# Tuning a nanobody against a Salinimicrobium fibronectin type III protein

A phenylalanine in a surface loop, two positions along from an aspartate, was the landmark of this binding site. The target was a fibronectin type III domain-containing protein from Salinimicrobium, possibly one domain of it, and the binder was a nanobody. Every structure here was computed, and each reported effect reflects a model's assessment of the predicted interface, with nothing measured.

Target sequence: MKKINLLCLCAILFLSCSTEDQPSSENSNKAPSQPQLQAPENDLFCTTDVQIFEWKEVNDPEEDEVIYILEISTTEDFKQLFFSDETGDISTTVSLEKGKSYYWRVTAKDINGNKSPFSGIRRLYTEGEASSNYLPGAPSLIAPEEAATVTGISVKLEWEAEDLDGDELTYDLYFGKTTDLELIAENVHTSFYEVEIEANNSYYWKVVVKDEHNAKTTGKTWSFHLK

Starting nanobody: QVQLQESGGGLVQAGGSLRLSCAKSGRTLSIALMGWFRQAPGKEREFVAAISWSSGSTNYADSVKGRFTILRDKGMNTAYLQMNSLEPEDTAVYYCAAFLEVGPGGDLKYFWGQGTQVTVSS

This is the structural model for those sequences.
């Protein structure tokens, strides 16, 4: 039945139809418009593990089909992606980990690969497990006493830290002749460290306490003098 | 240590109002959020409200939306919870929390206050 010429004997009409051919060779370099985020609102504190991410449909200058890319990251620079996926829809449902801070953004891409600018960045937070995570306690000075005068060619630096969660603690030790300290030992498992020293100098040091989750607590700067 | 001190709890009649305060003191840490949680007798601690320390954006549990307002005063290092139109179901110990972002993995760690009792009589 489709042999009906549809008046297509109008070679002239076909020429007119040909003049309406797809402008494939004239594809625009223009990207779709920047997506506007809709939900969740910035700084949402999520009490559930599943979150719906929504944005508004963008405008494409050539009215091409648009693919959206949702990115979720644990870092603001998006170099540590938690989630990245393409969708033709204006929403995506993602299962999130508890006790986290996330950043998210959306971009749009046309069939030619032209990308819009990313949307603005939004943050969200997820409620943690019922067992709370605490920062390690600040280190306490054991020896030498603050501003003590000591003798010898070496000094044993001693401190202690509270283990609030029963986690194993490690320490980074900073040391120097001024309060502009240098890291001299990393991932120390003991709560003491011996340093070599020169007579007639003041020394400054601090300890950074770390737990198994890389949470850090920086101690205050302590001092002593070698006579 | 970071210390959180809640105040402003007490006994109030249904339909009344209370304003809770939570002052942060001690060693200064970079805070992502401050918030309020509550625990009624025989129940688990539940989220009430949170406020972003930098932006001031707020979040509320559905059960308190429209009745409670969380506020912050960065100069005083204090978060507030204004509770209006209180109902007997709001009776609980209210805990202030400070949320710290730690490590490159985006982990949140918490400090809790001691809690303050709010009792709403019928």
């Amino acid at each position: 039945m489709k042999k009906i010429n549809l008046l297509c004997l109008c070679a002239i009409l076909f020429l007119s139809c040909s003049t309406e051919d797809q402008p494939s060779s004239e594809n625009s370099n223009k990207a779709p418009s920047q997506p506007q985020l809709q939900a969740p609102e910035n700084d949402l504190f999520c009490t559930t593990d599943v979150q719906i991410f929504e944005w508004k449909e963008v405008n494409d200058p050539e009215e091409d089909e648009v693919i959206y890319i949702l990115e979720i990251s644990t870092t603001e620079d998006f170099k540590q992606l938690f989630f990245s996926d393409e969708t033709g829809d204006i929403s995506t449902t993602v299962s999130l980990e508890k006790g986290k801070s996330y950043y998210w953004r959306v971009t749009a891409k046309d069939i030619n690969g032209n990308k819009s600018p990313f949307s603005g960045i939004r943050r969200l937070y997820t409620e943690g497990e019922a067992s709370s995570n605490y920062l390690p306690g600040a280190p306490s000075l054991i020896a030498p006493e603050e501003a003590a005068t000591v003798t010898g060619i070496s000094v044993k630096l001693e401190w202690e830290a509270e283990d609030l969660d029963g986690d194993e603690l490690t320490y980074d030790l900073y040391f120097g002749k001024t309060t502009d300290l240098e890291l001299i030992a990393e991932n120390v498992h003991t709560s003491f460290y011996e340093v070599e020293i020169e007579a007639n100098n003041s020394y400054y040091w601090k300890v950074v306490v770390k737990d198994e989750h890389n949470a850090k607590t920086t101690g205050k700067t302590w001092s002593f003098h070698l006579k | 240590q970071v210390q959180l001190q809640e105040s402003g709890g007490g006994l109030v009649q249904a339909g009344g109002s209370l304003r809770l305060s939570c002052a942060k003191s001690g060693r200064t840490l970079s805070i992502a959020l401050m918030g309020w949680f509550r625990q009624a007798p025989g129940k688990e601690r539940e989220f009430v409200a949170a406020i972003s320390w930098s932006s001031g954006s707020t979040n509320y549990a559905d059960s308190v939306k429209g009745r409670f307002t969380i506020l912050r005063d960065k100069g005083m290092n204090t978060a507030y919870l204004q509770m209006n139109s209180l109902e007997p179901e709001d009776t609980a110990v209210y805990y202030c929390a400070a949320f710290l972002e730690v490590g490159p993995g985006g982990d949140l760690k918490y400090f809790w206050g001691q809690g303050t009792q709010v009792t709403v009589s019928s």

Residues are numbered sequentially along each chain, without an antibody numbering scheme. In the starting model, the landmark, target Phe45, was surrounded by binder Leu33, Phe37, Phe47, Asn59 and Phe99. CDR2 met target Asp43, while CDR3 ran along the target strand from Gly99 to Ser101. Each candidate was built from and compared with the current lead, initially the starting nanobody.

1. The first candidate combined two CDR3 substitutions, p.Glu101Ser + p.Tyr110Leu. Binder Glu101 had formed a salt bridge with target Arg123 and a hydrogen bond with target Ser101, while Tyr110 had hydrogen-bonded to the target backbone at Gly128 and Asn133. The calculation strongly disfavored the pair. The model could no longer place the nanobody reliably, so there were no new contacts to interpret, and neither substitution could be blamed individually.

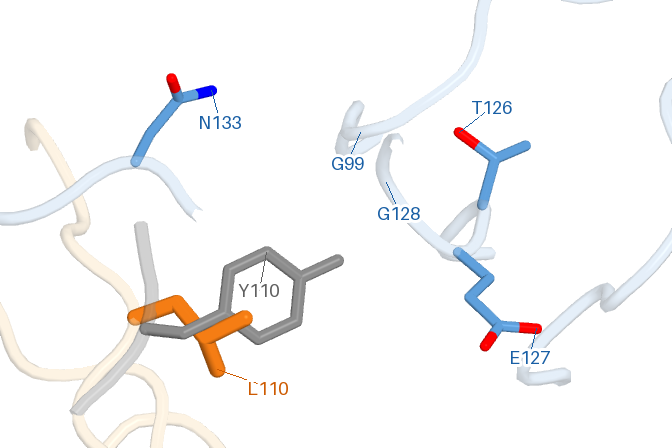
The p.Tyr110Leu variant overlaid on the earlier pose near target Glu127, Gly128 and Asn133, with the old side chain gray, the new one orange and target residues blue. These views use one predicted model apiece and draw its polar contacts as dashes; some don't hold up in repeat predictions, and the text doesn't count them.

2. Next came p.Lys109Leu in CDR3. The lysine had a salt bridge with target Asp211, a hydrogen bond to the backbone of Tyr134, and packing against Asn133, Tyr134, Leu135 and Ala215. The calculation neither favored nor disfavored it, and the lead stood. The pose shifted and leucine kept only the Ala215 contact, suggesting that the lysine's network mattered less than its size implied.

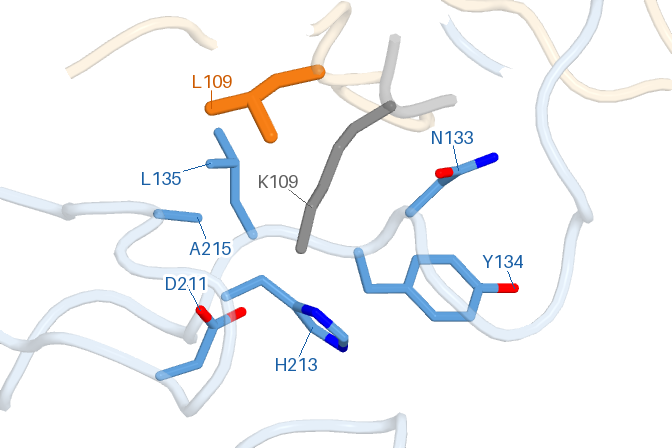
Binder p.Lys109Leu among target Asn133, Tyr134, Leu135, Asp211 and Ala215.

3. The substitution p.Pro104Asn replaced a CDR3 proline whose backbone had hydrogen-bonded to target Thr74. The result was essentially level with the current lead, which was retained. Asparagine found no consistent partner, the pose moved, and binder Lys109 lost its packing on target Asn133. Those contacts were apparently dispensable.

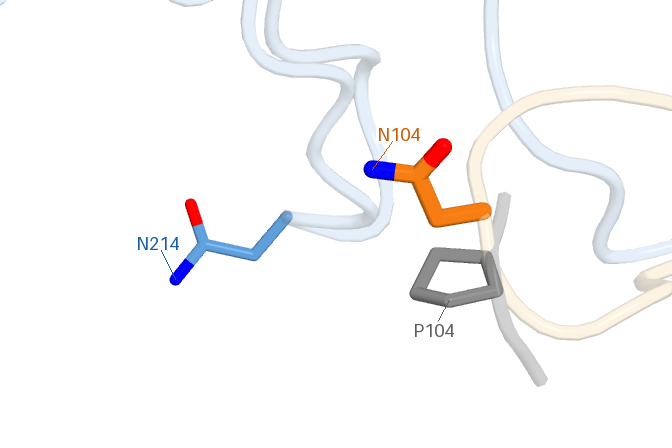
Binder p.Pro104Asn beside target Asn214.

4. At the same position, p.Pro104Val exchanged the proline, with its backbone bond to target Thr74, for a branched hydrophobic residue. The calculation had no real preference, so proline stayed. Valine preserved the bond, which needed no particular side chain. Both replacements suggested that proline's rigid ring was not essential here.

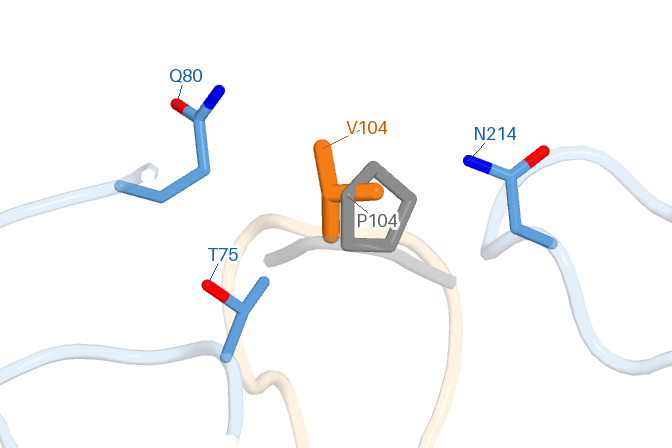
Binder p.Pro104Val with target Thr75, Gln80 and Asn214.

5. In CDR2, p.Ser57Asn lengthened a side chain that had rested against target Asp43. This candidate was favored by the calculation and became the current lead. Asn57 hydrogen-bonded to the backbone of target Asn42, although binder Leu108 lost its packing on target Ser101. The amide probably helped by reaching polar groups in this loop more easily than serine's short hydroxyl could.

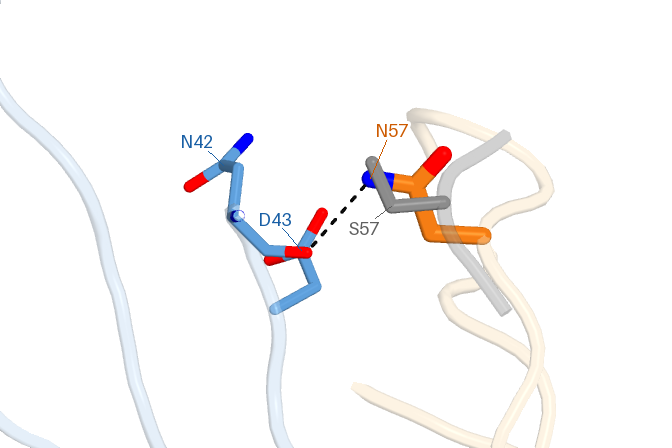
Binder p.Ser57Asn next to target Asn42 and Asp43.

6. With p.Glu101Tyr, an aromatic ring replaced the CDR3 glutamate that had packed on target Ser101 and paired with Arg123. The calculation favored it, and Tyr101 joined Asn57 in the lead. The tyrosine kept the packing and gave up the salt bridge as the pose shifted. Binder Arg27 gained a hydrogen bond to the backbone of target Asp163, Ser52 gained one to Arg123, and Phe37 reached Glu127. Among the losses was binder Asn57's bond to target Asn42, though it now bonded to Asp43. The benefit may have come from this overall reseating, and the salt bridge was evidently not required.

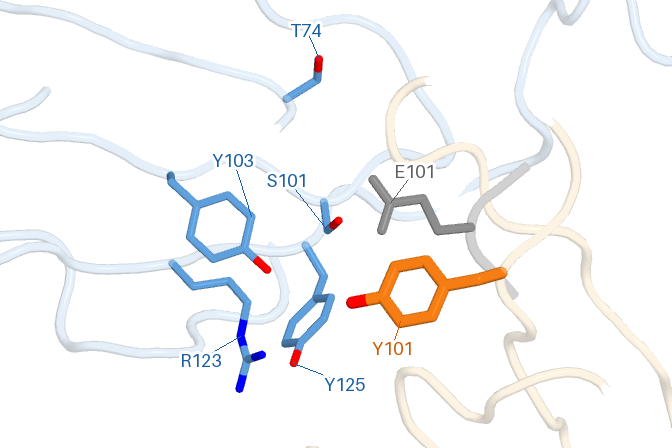
Binder p.Glu101Tyr among target Ser101, Tyr103, Arg123 and Tyr125.

7. The substitution p.Ser55Gly removed a CDR2 hydroxyl that had hydrogen-bonded to target Asp43. It came out neither favored nor disfavored and was not kept. Glycine only grazed target Asp43 and Arg123, while binder Ser52 traded its bonds to Arg123 and Tyr125 for one to Asp43. That neighbor may have compensated for the missing hydroxyl.

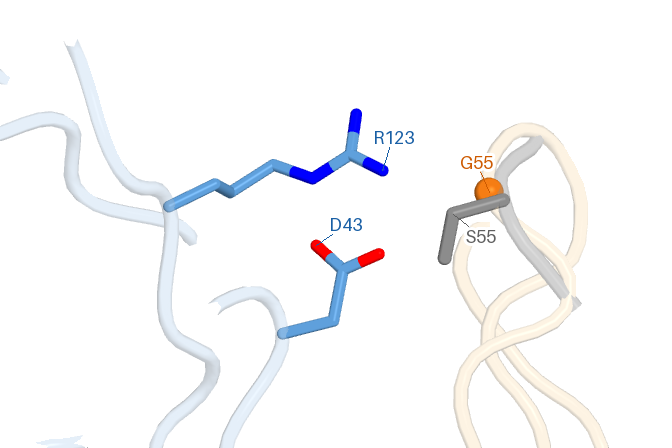
Binder p.Ser55Gly near target Asp43 and Arg123.

8. Position 57 changed again with p.Asn57Asp, replacing the amide that had packed against and hydrogen-bonded to target Asp43. The calculation disfavored this candidate. Asp57 bonded to target Asn42 but placed its negative charge close to Asp43, and binder Phe37 lost contact with target Glu127. Since asparagine and aspartate are nearly the same shape, charge repulsion was the likely cause.

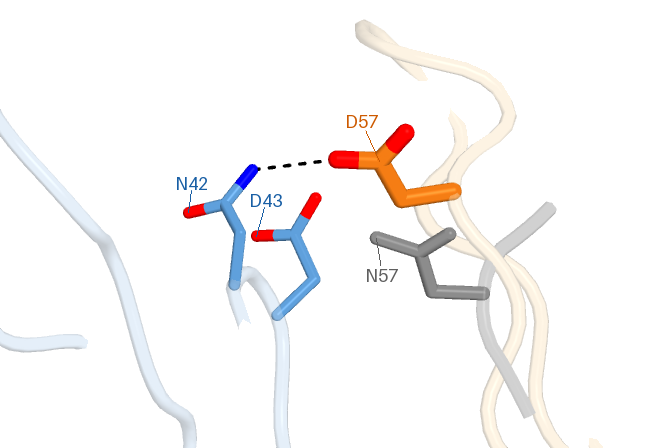
Binder p.Asn57Asp with target Asn42 and Asp43.

9. In CDR3, p.Gly106Thr added a side chain where glycine had paired backbone to backbone with target Ser101. It was disfavored relative to the current lead. Threonine kept that pairing, packed on Ser101 and added hydrogen bonds to the backbones of Thr74 and Ser101. However, the pose shifted, and binder Arg27, Asp107 and Lys109 lost contacts with target Asp163, Ala130 and Asp165, respectively. The local gains did not explain the result; perhaps accommodating a branched residue cost more elsewhere.

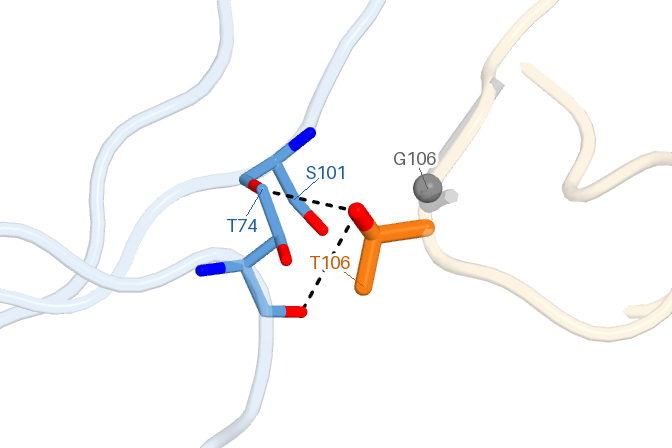
Binder p.Gly106Thr against target Thr74 and Ser101.

10. This candidate carried p.Ser54Trp + p.Gly106Thr. In the lead, CDR2 Ser54 had hydrogen-bonded to target Arg123, and Gly106 had its backbone pairing with target Ser101. The pair was heavily disfavored by the calculation, and no dependable pose emerged. Because Thr106 alone had done less harm, the bulky tryptophan probably added to the damage, though it was never tried by itself.

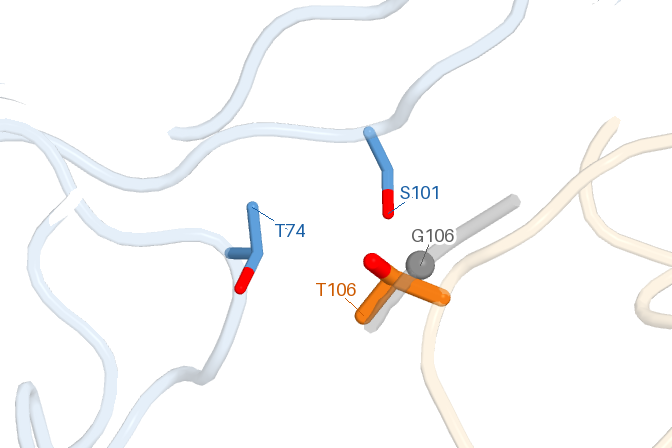
The p.Gly106Thr substitution overlaid on the earlier pose beside target Thr74 and Ser101.

11. The substitution p.Leu108Pro altered a CDR3 residue that had packed on target Gly99 and Lys100 and shared a backbone hydrogen bond with Gly99. The calculation disfavored it by a wide margin. In a shifted pose, proline packed only on target Ser101, and binder Gly106 also lost its backbone pairing. Proline has no backbone NH to donate and restricts the chain's shape, so it plausibly disrupted the alignment of CDR3 with this strand.

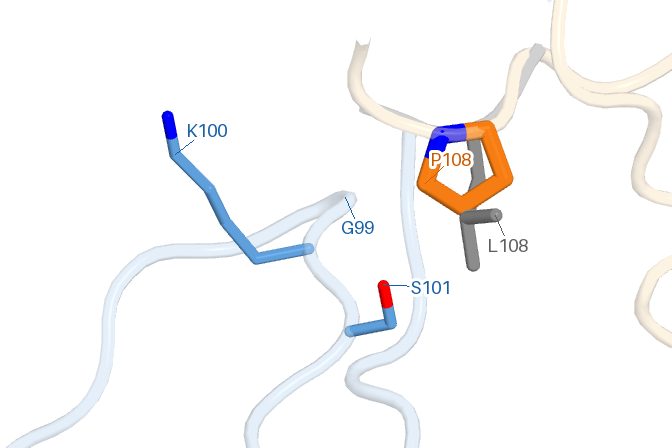
Binder p.Leu108Pro near target Gly99, Lys100 and Ser101, with the old binder overlaid on the new pose.

12. CDR2 and CDR3 changed together in p.Ser52Val + p.Tyr110Leu. Ser52 had packed on target Asp43 and Tyr125 and hydrogen-bonded to Arg123 and Tyr125, while Tyr110 had lain along target Glu127 to Glu129, making hydrogen bonds there. The calculation favored the combination, and both substitutions entered the lead. Val52 kept serine's packing without its bonds, and Leu110 touched only Gly128. Binder Tyr101 left target Ser101 and bonded to Tyr125, while binder Phe47 and Phe99 gained packing on target Thr47 and Gly128. A better nonpolar fit may have outweighed the lost bonds, but neither substitution could be credited alone. Leu110, also present in the first candidate, was at least compatible with this background.

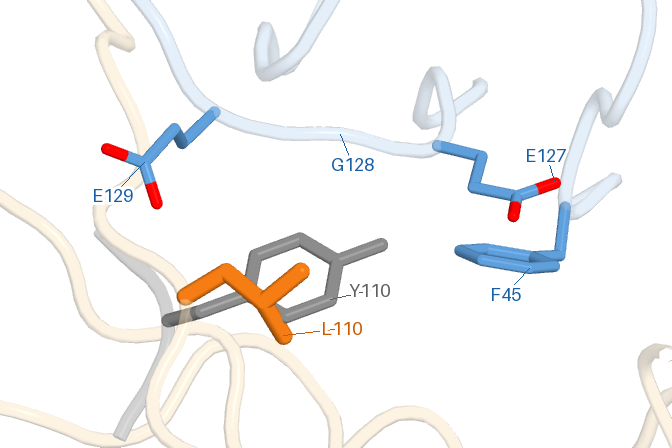
Binder p.Tyr110Leu with target Phe45, Glu127, Gly128 and Glu129.

13. With p.Val52Lys, a long, positively charged side chain replaced the valine lying against target Asp43 and Tyr125. This was sharply disfavored by the calculation, which found no trustworthy placement for the nanobody. Although Asp43 offered an opposite charge, lysine may have been too long for a spot that had accepted serine and valine, and target Arg123 could have repelled it.

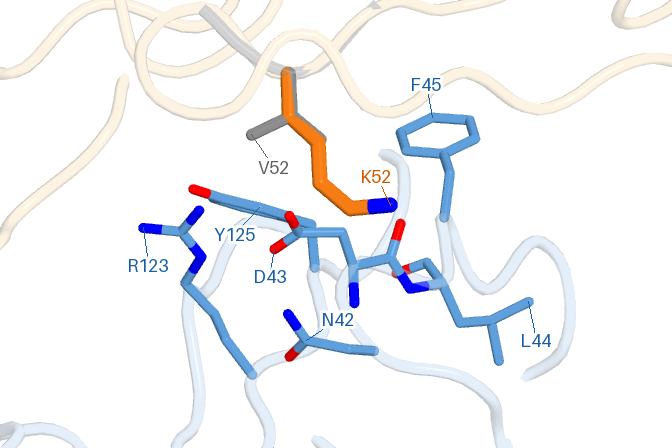
The p.Val52Lys variant overlaid on the earlier pose among target Asp43, Phe45, Arg123 and Tyr125.

14. The substitution p.Ala50Ile enlarged a CDR2 residue that had only brushed target Phe45. The calculation was indifferent, and the lead was unchanged. Isoleucine did pack on Phe45, but binder Ala32, Phe47 and Asn59 lost packing on target Tyr125, Thr47 and Leu44, respectively. The gain and the losses seemed to cancel.

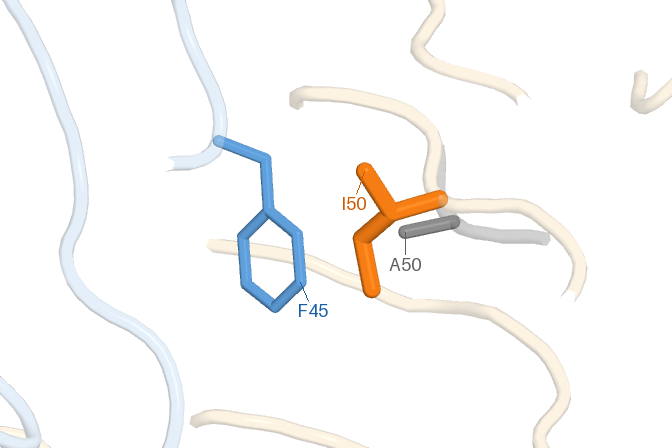
Binder p.Ala50Ile beside target Phe45.

The best design was candidate 12, carrying p.Ser52Val + p.Ser57Asn + p.Glu101Tyr + p.Tyr110Leu. It was strongly favored over the starting nanobody, and its interface was predicted with confidence.

Final nanobody: QVQLQESGGGLVQAGGSLRLSCAKSGRTLSIALMGWFRQAPGKEREFVAAIVWSSGNTNYADSVKGRFTILRDKGMNTAYLQMNSLEPEDTAVYYCAAFLYVGPGGDLKLFWGQGTQVTVSS

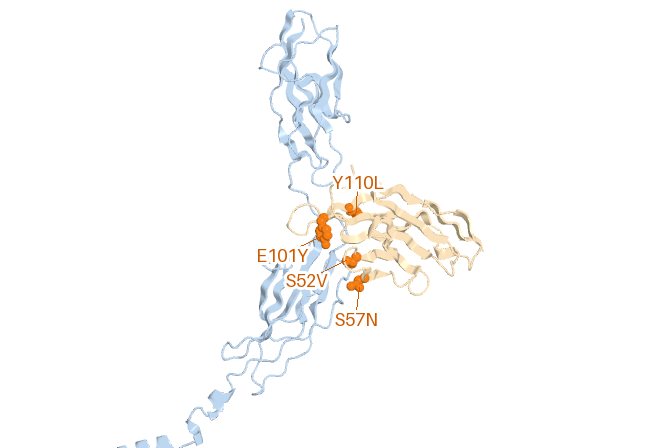
The whole final complex, with the target pale blue, the binder pale orange and the side chains that differ from the start shown as orange spheres.

The predictions favored a binder that enclosed target Phe45 with hydrophobic side chains, here Leu33, Phe37, Phe47 and Phe99, although those positions were never varied. Near target Asp43 and Tyr125, they favored a compact residue at binder position 52, a neutral amide at 57 and tyrosine at 101. Along the target strand from Gly99 to Ser101, they favored backbone pairing through binder Gly106 and Leu108, with Asp107 forming a salt bridge to target Lys100. Binder positions 50, 55, 104 and 109 tolerated the substitutions tried. The changes to avoid, by these predictions, were a negative charge at 57, lysine at 52, threonine at 106 (especially with tryptophan at 54), proline at 108, and serine at 101 combined with leucine at 110.